Biochemist: The target is a DUF11 domain-containing protein from Geodermatophilaceae.

Target sequence: MGLFFAGWQLRLLRAQRDREREVEQRGVAVMWRAKDVPTTADADGSSAASYEFTVYNPGKLPVRDVVVSVELPIEVRREHYDSSVDPTTSTLTLDTPVIAGGQHRVWVRRLRMQFDDRDRMRRMQCTVTFADLEGKTYTNLWGRGPRE

Starting binder: DDYKEELAALDLDSDAGYDKFKQIEGEVFRALLAAIEKNGGFTEASIQLINERAAEFQKVPEAFNERQYYAN

Modelled complex:
Amino acid sequence: MGLFFAGWQLRLLRAQRDREREVEQRGVAVMWRAKDVPTTADADGSSAASYEFTVYNPGKLPVRDVVVSVELPIEVRREHYDSSVDPTTSTLTLDTPVIAGGQHRVWVRRLRMQFDDRDRMRRMQCTVTFADLEGKTYTNLWGRGPRE
Amino acid sequence: DDYKEELAALDLDSDAGYDKFKQIEGEVFRALLAAIEKNGGFTEASIQLINERAAEFQKVPEAFNERQYYAN
């Protein structure tokens, strides 16, 4: 009786610890928000908004080889500050060699899209891939609002 | 040290400017990691050094974003 309860309790406790460690290691998450959301279309029926993408590293150890892959539900063109415009795409890649423990990194992208499609952007999906100092890689499938 | 003026001049909104920033940061960290491995591996002090260097590099894009996207 007691051995069976102790074994079950140890297994449950280990599972909780593994889940907590997995959450810590998978606590590297990408979030995004829109800025400067237009209320009217430009003459060609398109509009642009700025998007901030933030990756947090909540652990005490740095992470490296950080890559964010963004899958957009619509086609966009990235506008650069010098007014140049990239080719049409439905994906973005954001990366940095390292994020310190307890720190974050922010990317800003100005994206042009069909004005009538702009509300669909809330459905974008973000994936972050990174390595720890030992070289082990992790992939987090978090997107905006992962706990719905 | 010699990279600080170069970093401050980069246009991080451009692909070329950001690629250069990543190249510099990546070379610094690869060299640091190689030195740590040759000297017996990670310690609390070497991990702290990595974190401090990464935090210093992070100030560059933070300053750029502030100037370029958040200006008052």

Structural biologist: All structures and binding changes here are computational predictions, unconfirmed by measurement.

Biochemist: What does D13E do to the binder?

Structural biologist: Predicted binding is weaker. Asp13, in a binder loop, forms a salt bridge with target Arg78 and hydrogen bonds along the Arg78–Tyr81 stretch. Glutamate keeps the charge but only grazes Tyr81, and the binder shifts. The longer side chain may fit this loop poorly.

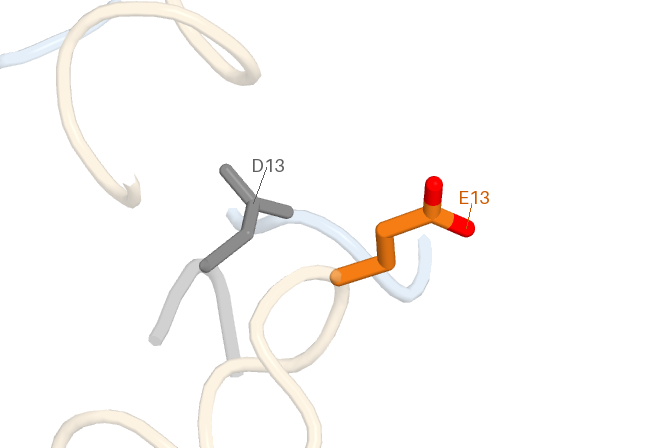
D13E, with the old binder overlaid on the new pose and no target residue near enough to draw; close-ups show old side chains gray, new ones orange and target residues blue. The close-ups each come from a single predicted structure, whose polar contacts are dashed; the discussion ignores those that don't recur across predictions.

Biochemist: And D13G with A55I?

Structural biologist: The calculation disfavors the pair. Ile55, on the binder's third helix, packs against target Ala100 and Gln103, but Gly13 gives up the aspartate's polar contacts, and binder Tyr18 loses its hold on target Asp95 and Trp107.

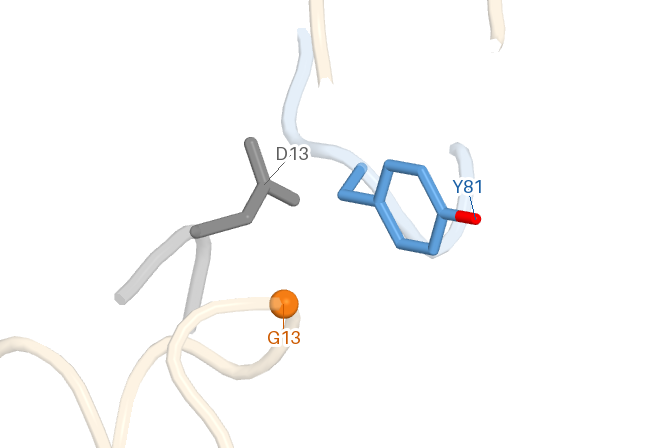
D13G near target Tyr81, with the old binder overlaid on the new pose.

Biochemist: What about K22H and F29I, on the second helix?

Structural biologist: Predicted binding is greatly reduced. Lys22's salt bridge to target Asp95 becomes a hydrogen bond from histidine, while Ile29 adds target Pro97 to phenylalanine's contact with Val98. The binder also moves. Losing the positive charge may matter, but these edits come together.

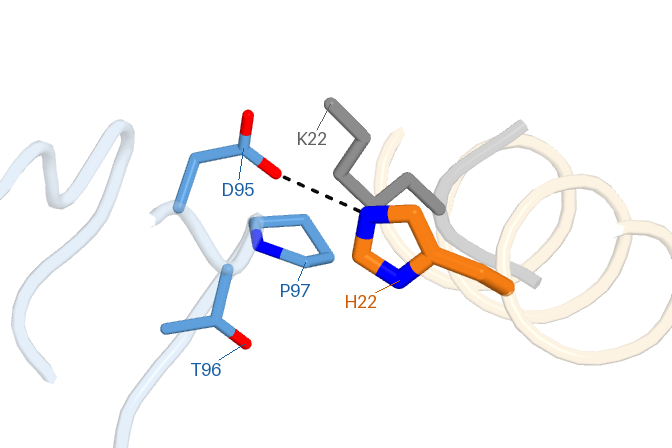
K22H with target Asp95, Thr96 and Pro97.

Biochemist: How does F29N fare alone?

Structural biologist: Predicted binding is essentially unchanged. Asn29 lies against target Pro97 and Val98, so an aromatic ring seems dispensable here. The pose shifts and binder Asp13 releases target Arg78, perhaps offset by new hydrogen bonds from binder Asp15. The starting design remains the parent sequence.

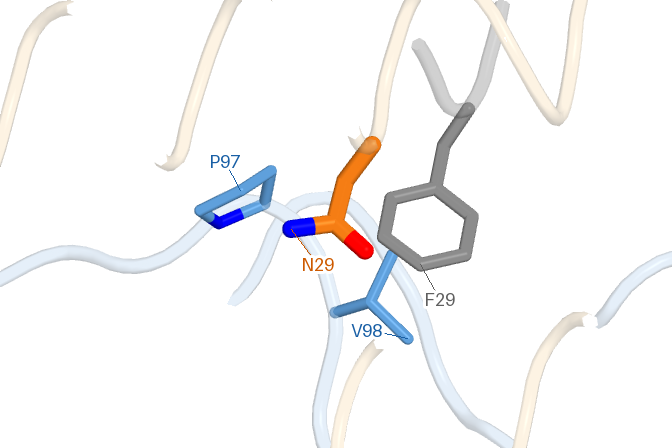
F29N with target Pro97 and Val98.

Biochemist: Suppose the edits are K22R and G26L?

Structural biologist: They are predicted to impair binding severely. Leu26 packs against target Pro97, which glycine hardly reached. Arg22, though still positive, loses the salt bridge to target Asp95 and sits near target Arg105. Repulsion there, or the leucine's bulk, could explain the altered pose.

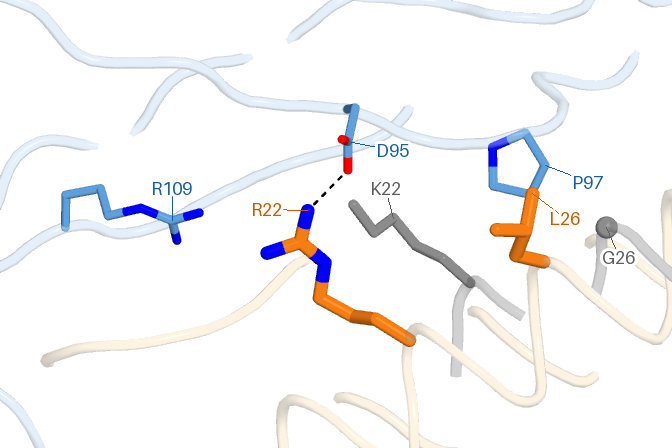
K22R and G26L with target Asp95, Pro97 and Arg109.

Biochemist: What happens with Q68F and Y69F, late in the third helix?

Structural biologist: The calculation finds little difference. Phe68 trades glutamine's hydrogen bond to target Tyr81 for packing on both His80 and Tyr81. Phe69 extends tyrosine's contact from target Val108 to Arg109 and Arg110. Broader packing may merely balance lost polar contacts.

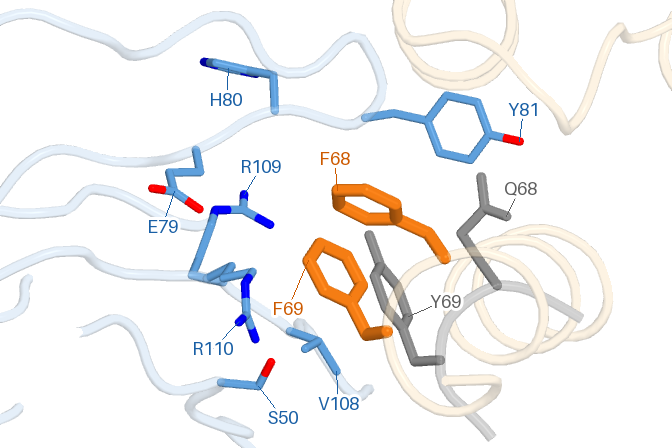
Q68F and Y69F with target residues including His80, Tyr81, Val108, Arg109 and Arg110.

Biochemist: And A55I by itself?

Structural biologist: Predicted binding is stronger, and this variant becomes the parent sequence. Alanine scarcely reached target Ala100; isoleucine packs against it and Gln103, plausibly filling spare room. The binder shifts, with its Asp15 engaging target His80 as Asp13 lets go. This also points to D13G as the liability in the earlier pair.

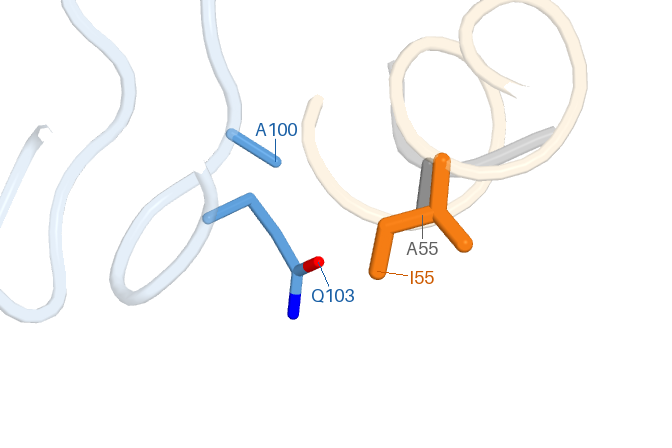
A55I with target Ala100 and Gln103.

Biochemist: What do S14L and F29L do?

Structural biologist: They are expected to reduce affinity sharply. Loop residue Ser14 brushed target Tyr81, whereas leucine finds no lasting partner. Leu29 keeps target Val98 but loses Pro97, and binder Gln68 slips off target Tyr81. Neither edit can be blamed individually.

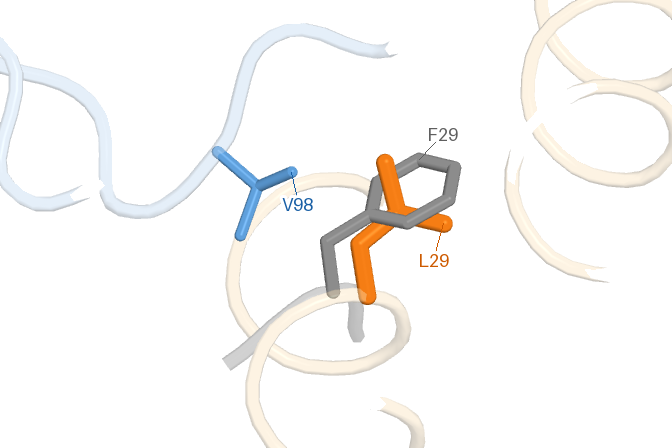
F29L near target Val98, with the old binder overlaid on the new pose.

Biochemist: How about Q68M?

Structural biologist: Predicted binding stays about level. Methionine keeps glutamine's packing on target Tyr81 but loses Val108, and binder Asp13 regains target Arg78 in a shifted pose. Position 68 appears tolerant, and the parent sequence keeps glutamine.

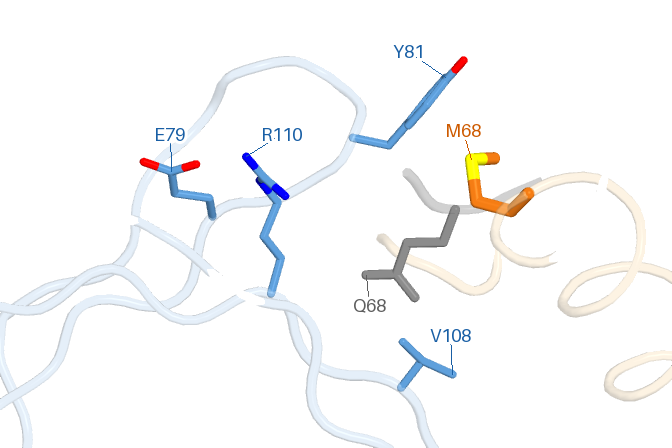
Q68M with target Glu79, Tyr81, Val108 and Arg110.

Biochemist: What comes of I47A with I55H?

Structural biologist: This variant is disfavored by the calculation. Ile47, on the third helix, packs against target Leu61 and Leu133, which alanine hardly reaches. His55 hydrogen-bonds to target Gln103 but abandons Ala100. Both edits remove nonpolar contact, a likely cost.

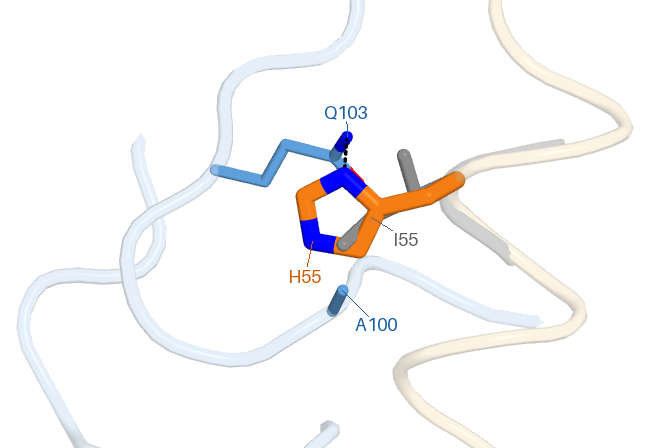
I55H with target Ala100 and Gln103.

Biochemist: And E25K, on the second helix?

Structural biologist: Predicted binding is much weaker. Glu25 hydrogen-bonds to target Thr96 and rests on Pro97. Lysine loses that bond and only skims the proline, and the binder moves. With target Arg105 in the neighborhood, a positive charge is probably unwelcome.

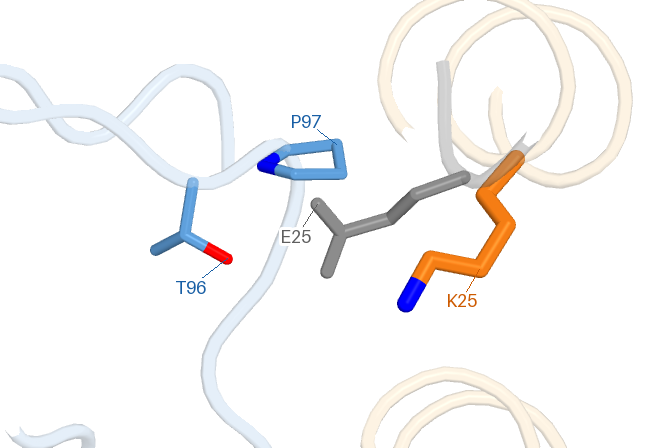
E25K with target Thr96 and Pro97.

Biochemist: What does E37W change?

Structural biologist: It is predicted to impair binding. Further along that helix, Glu37 forms a salt bridge with target Arg64. Tryptophan makes no persistent target contact, so it apparently sacrifices a charge pair for nothing.

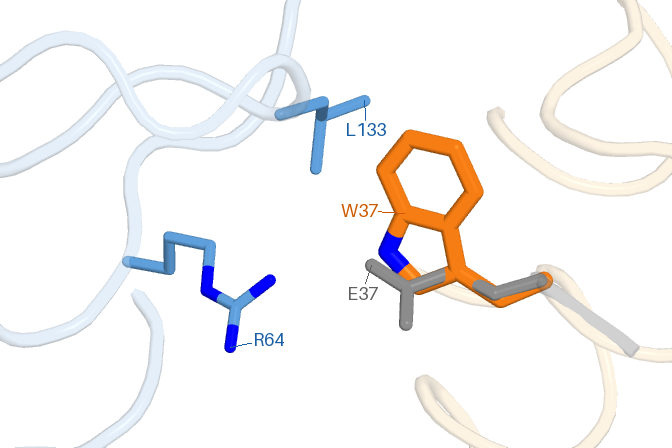
E37W with target Arg64 and Leu133.

Biochemist: How does D13G do alongside N72Q?

Structural biologist: Predicted binding falls steeply. The binder's last residue, previously free, now hydrogen-bonds to target Arg110, while glycine grazes target Tyr81 just as Asp13 did. These local contacts don't explain the drop, although binder Lys22 and Glu25 lose hydrogen bonds to target Asp95 and Thr96.

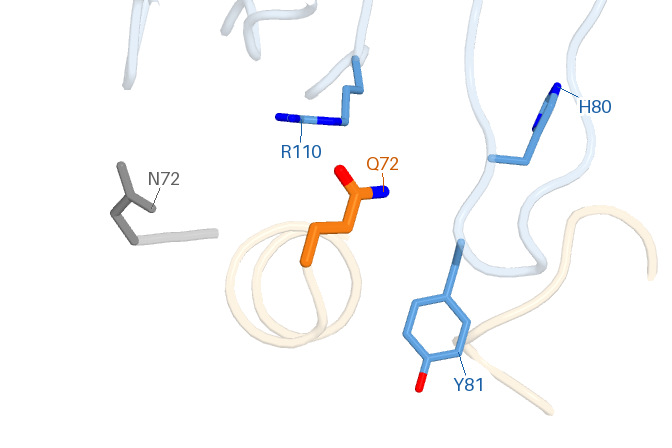
N72Q with target His80, Tyr81 and Arg110, with the old binder overlaid on the new pose.

Biochemist: What about Q58K and P61E, midway along the third helix?

Structural biologist: Together they are expected to enhance affinity, and both join the parent sequence. Gln58 had little contact in this pose; lysine hydrogen-bonds to target Gln103 and the His104 backbone and lies along His104 and Arg105. Glu61 keeps proline's packing on target Arg105 and adds a salt bridge, and binder Glu25 now pairs with that arginine too. Replacing proline may also steady the helix, but the credit cannot be divided.

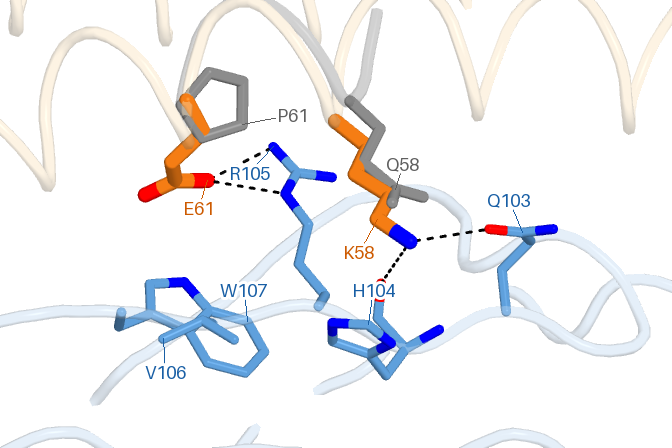
Q58K and P61E with target Gln103, His104, Arg105, Val106 and Trp107.

Biochemist: And E25D with F42Y?

Structural biologist: Predicted binding is reduced. Asp25 keeps the salt bridge to target Arg105 but loses the hydrogen bond to Thr96, perhaps for lack of reach. Tyr42, in a binder loop, packs on target Leu133 as phenylalanine did, though its hydroxyl could contribute to the loss.

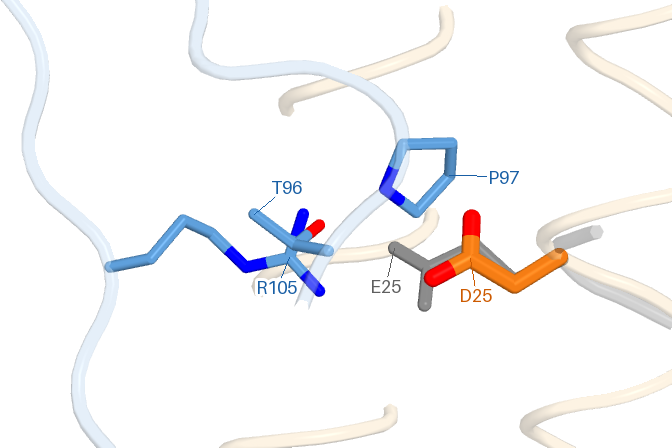
E25D with target Thr96, Pro97 and Arg105.

Biochemist: What follows from N51D and F57L, both on the third helix?

Structural biologist: The calculation strongly disfavors them. Asn51 hydrogen-bonds to the target backbone at Lys60 and Gly101 and nestles against Pro62 and Ala100. Aspartate loses this grip, plausibly because it cannot donate hydrogen bonds as the amide does. Leu57 loses only a glancing contact with target Arg105, so I suspect N51D, without a variant to isolate it.

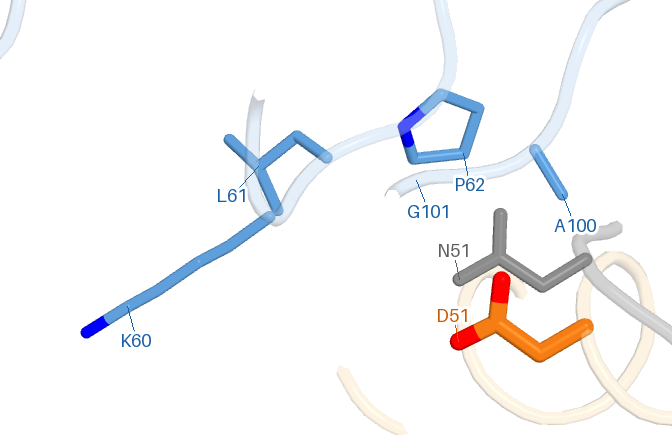
N51D with target Lys60, Leu61, Pro62, Ala100 and Gly101.

Biochemist: And E25Q with Y69F?

Structural biologist: Predicted binding is far weaker. Gln25 stays on target Pro97 but loses both the Thr96 hydrogen bond and the Arg105 salt bridge. Phe69, lacking tyrosine's hydroxyl, loses a hydrogen bond to target Glu52 and packs only on Lys35. Y69F was tolerated beside Q68F, which hints at E25Q, though the parent sequence differed then.

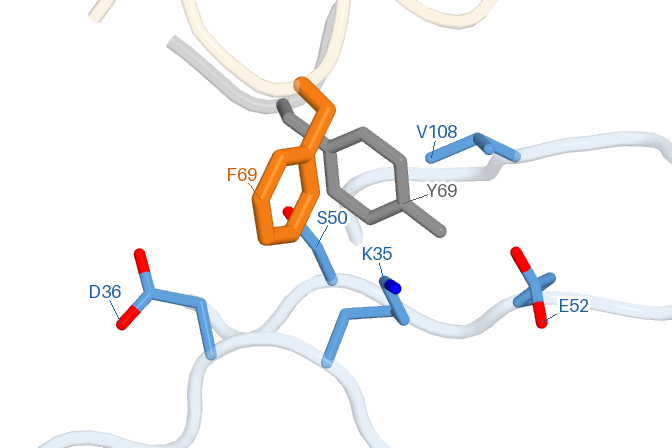
Y69F with target Lys35, Asp36, Ser50, Glu52 and Val108.

Biochemist: Which design is best overall?

Structural biologist: The one carrying A55I, Q58K and P61E. Its predicted binding is much stronger than the starting design's, and its interface is modelled with confidence.

Final binder: DDYKEELAALDLDSDAGYDKFKQIEGEVFRALLAAIEKNGGFTEASIQLINERAIEFKKVEEAFNERQYYAN

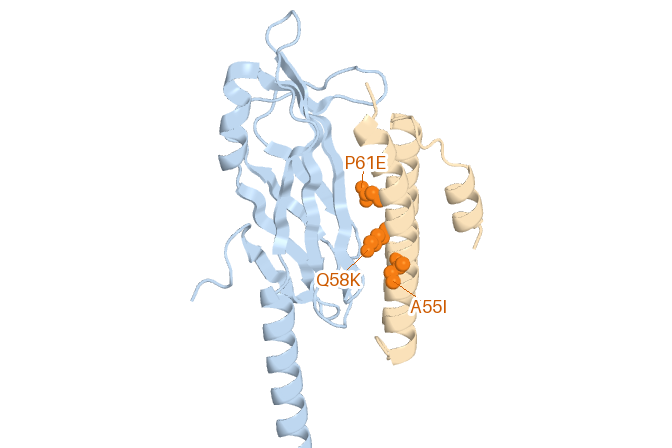
The final complex, with the target pale blue, the binder pale orange and side chains that differ from the start as orange spheres.

Biochemist: So what does this target want from a binder?

Structural biologist: The predictions favor nonpolar packing flanked by well-placed polar groups. On the third helix, that means Ile47 against target Leu61 and Leu133, Ile55 against target Ala100 and Gln103, and Asn51's amide bonding to the target backbone. Binder Lys58 and Glu61 are favored as a pair along target Gln103 to Arg105.

On the second helix, they favor Lys22 for target Asp95, Glu25 for target Thr96 and Arg105, and Glu37 for target Arg64. Binder position 68 accepts some variety, and position 29 accepts asparagine, although variants with isoleucine or leucine there fare badly.

The predictions argue against replacing Asp13 with glutamate or glycine, reversing the charge at 25, or putting tryptophan at 37. Less certainly, because the evidence comes from paired edits, avoid replacing Lys22, shortening or neutralizing Glu25, trimming Ile47 or making Asn51 acidic.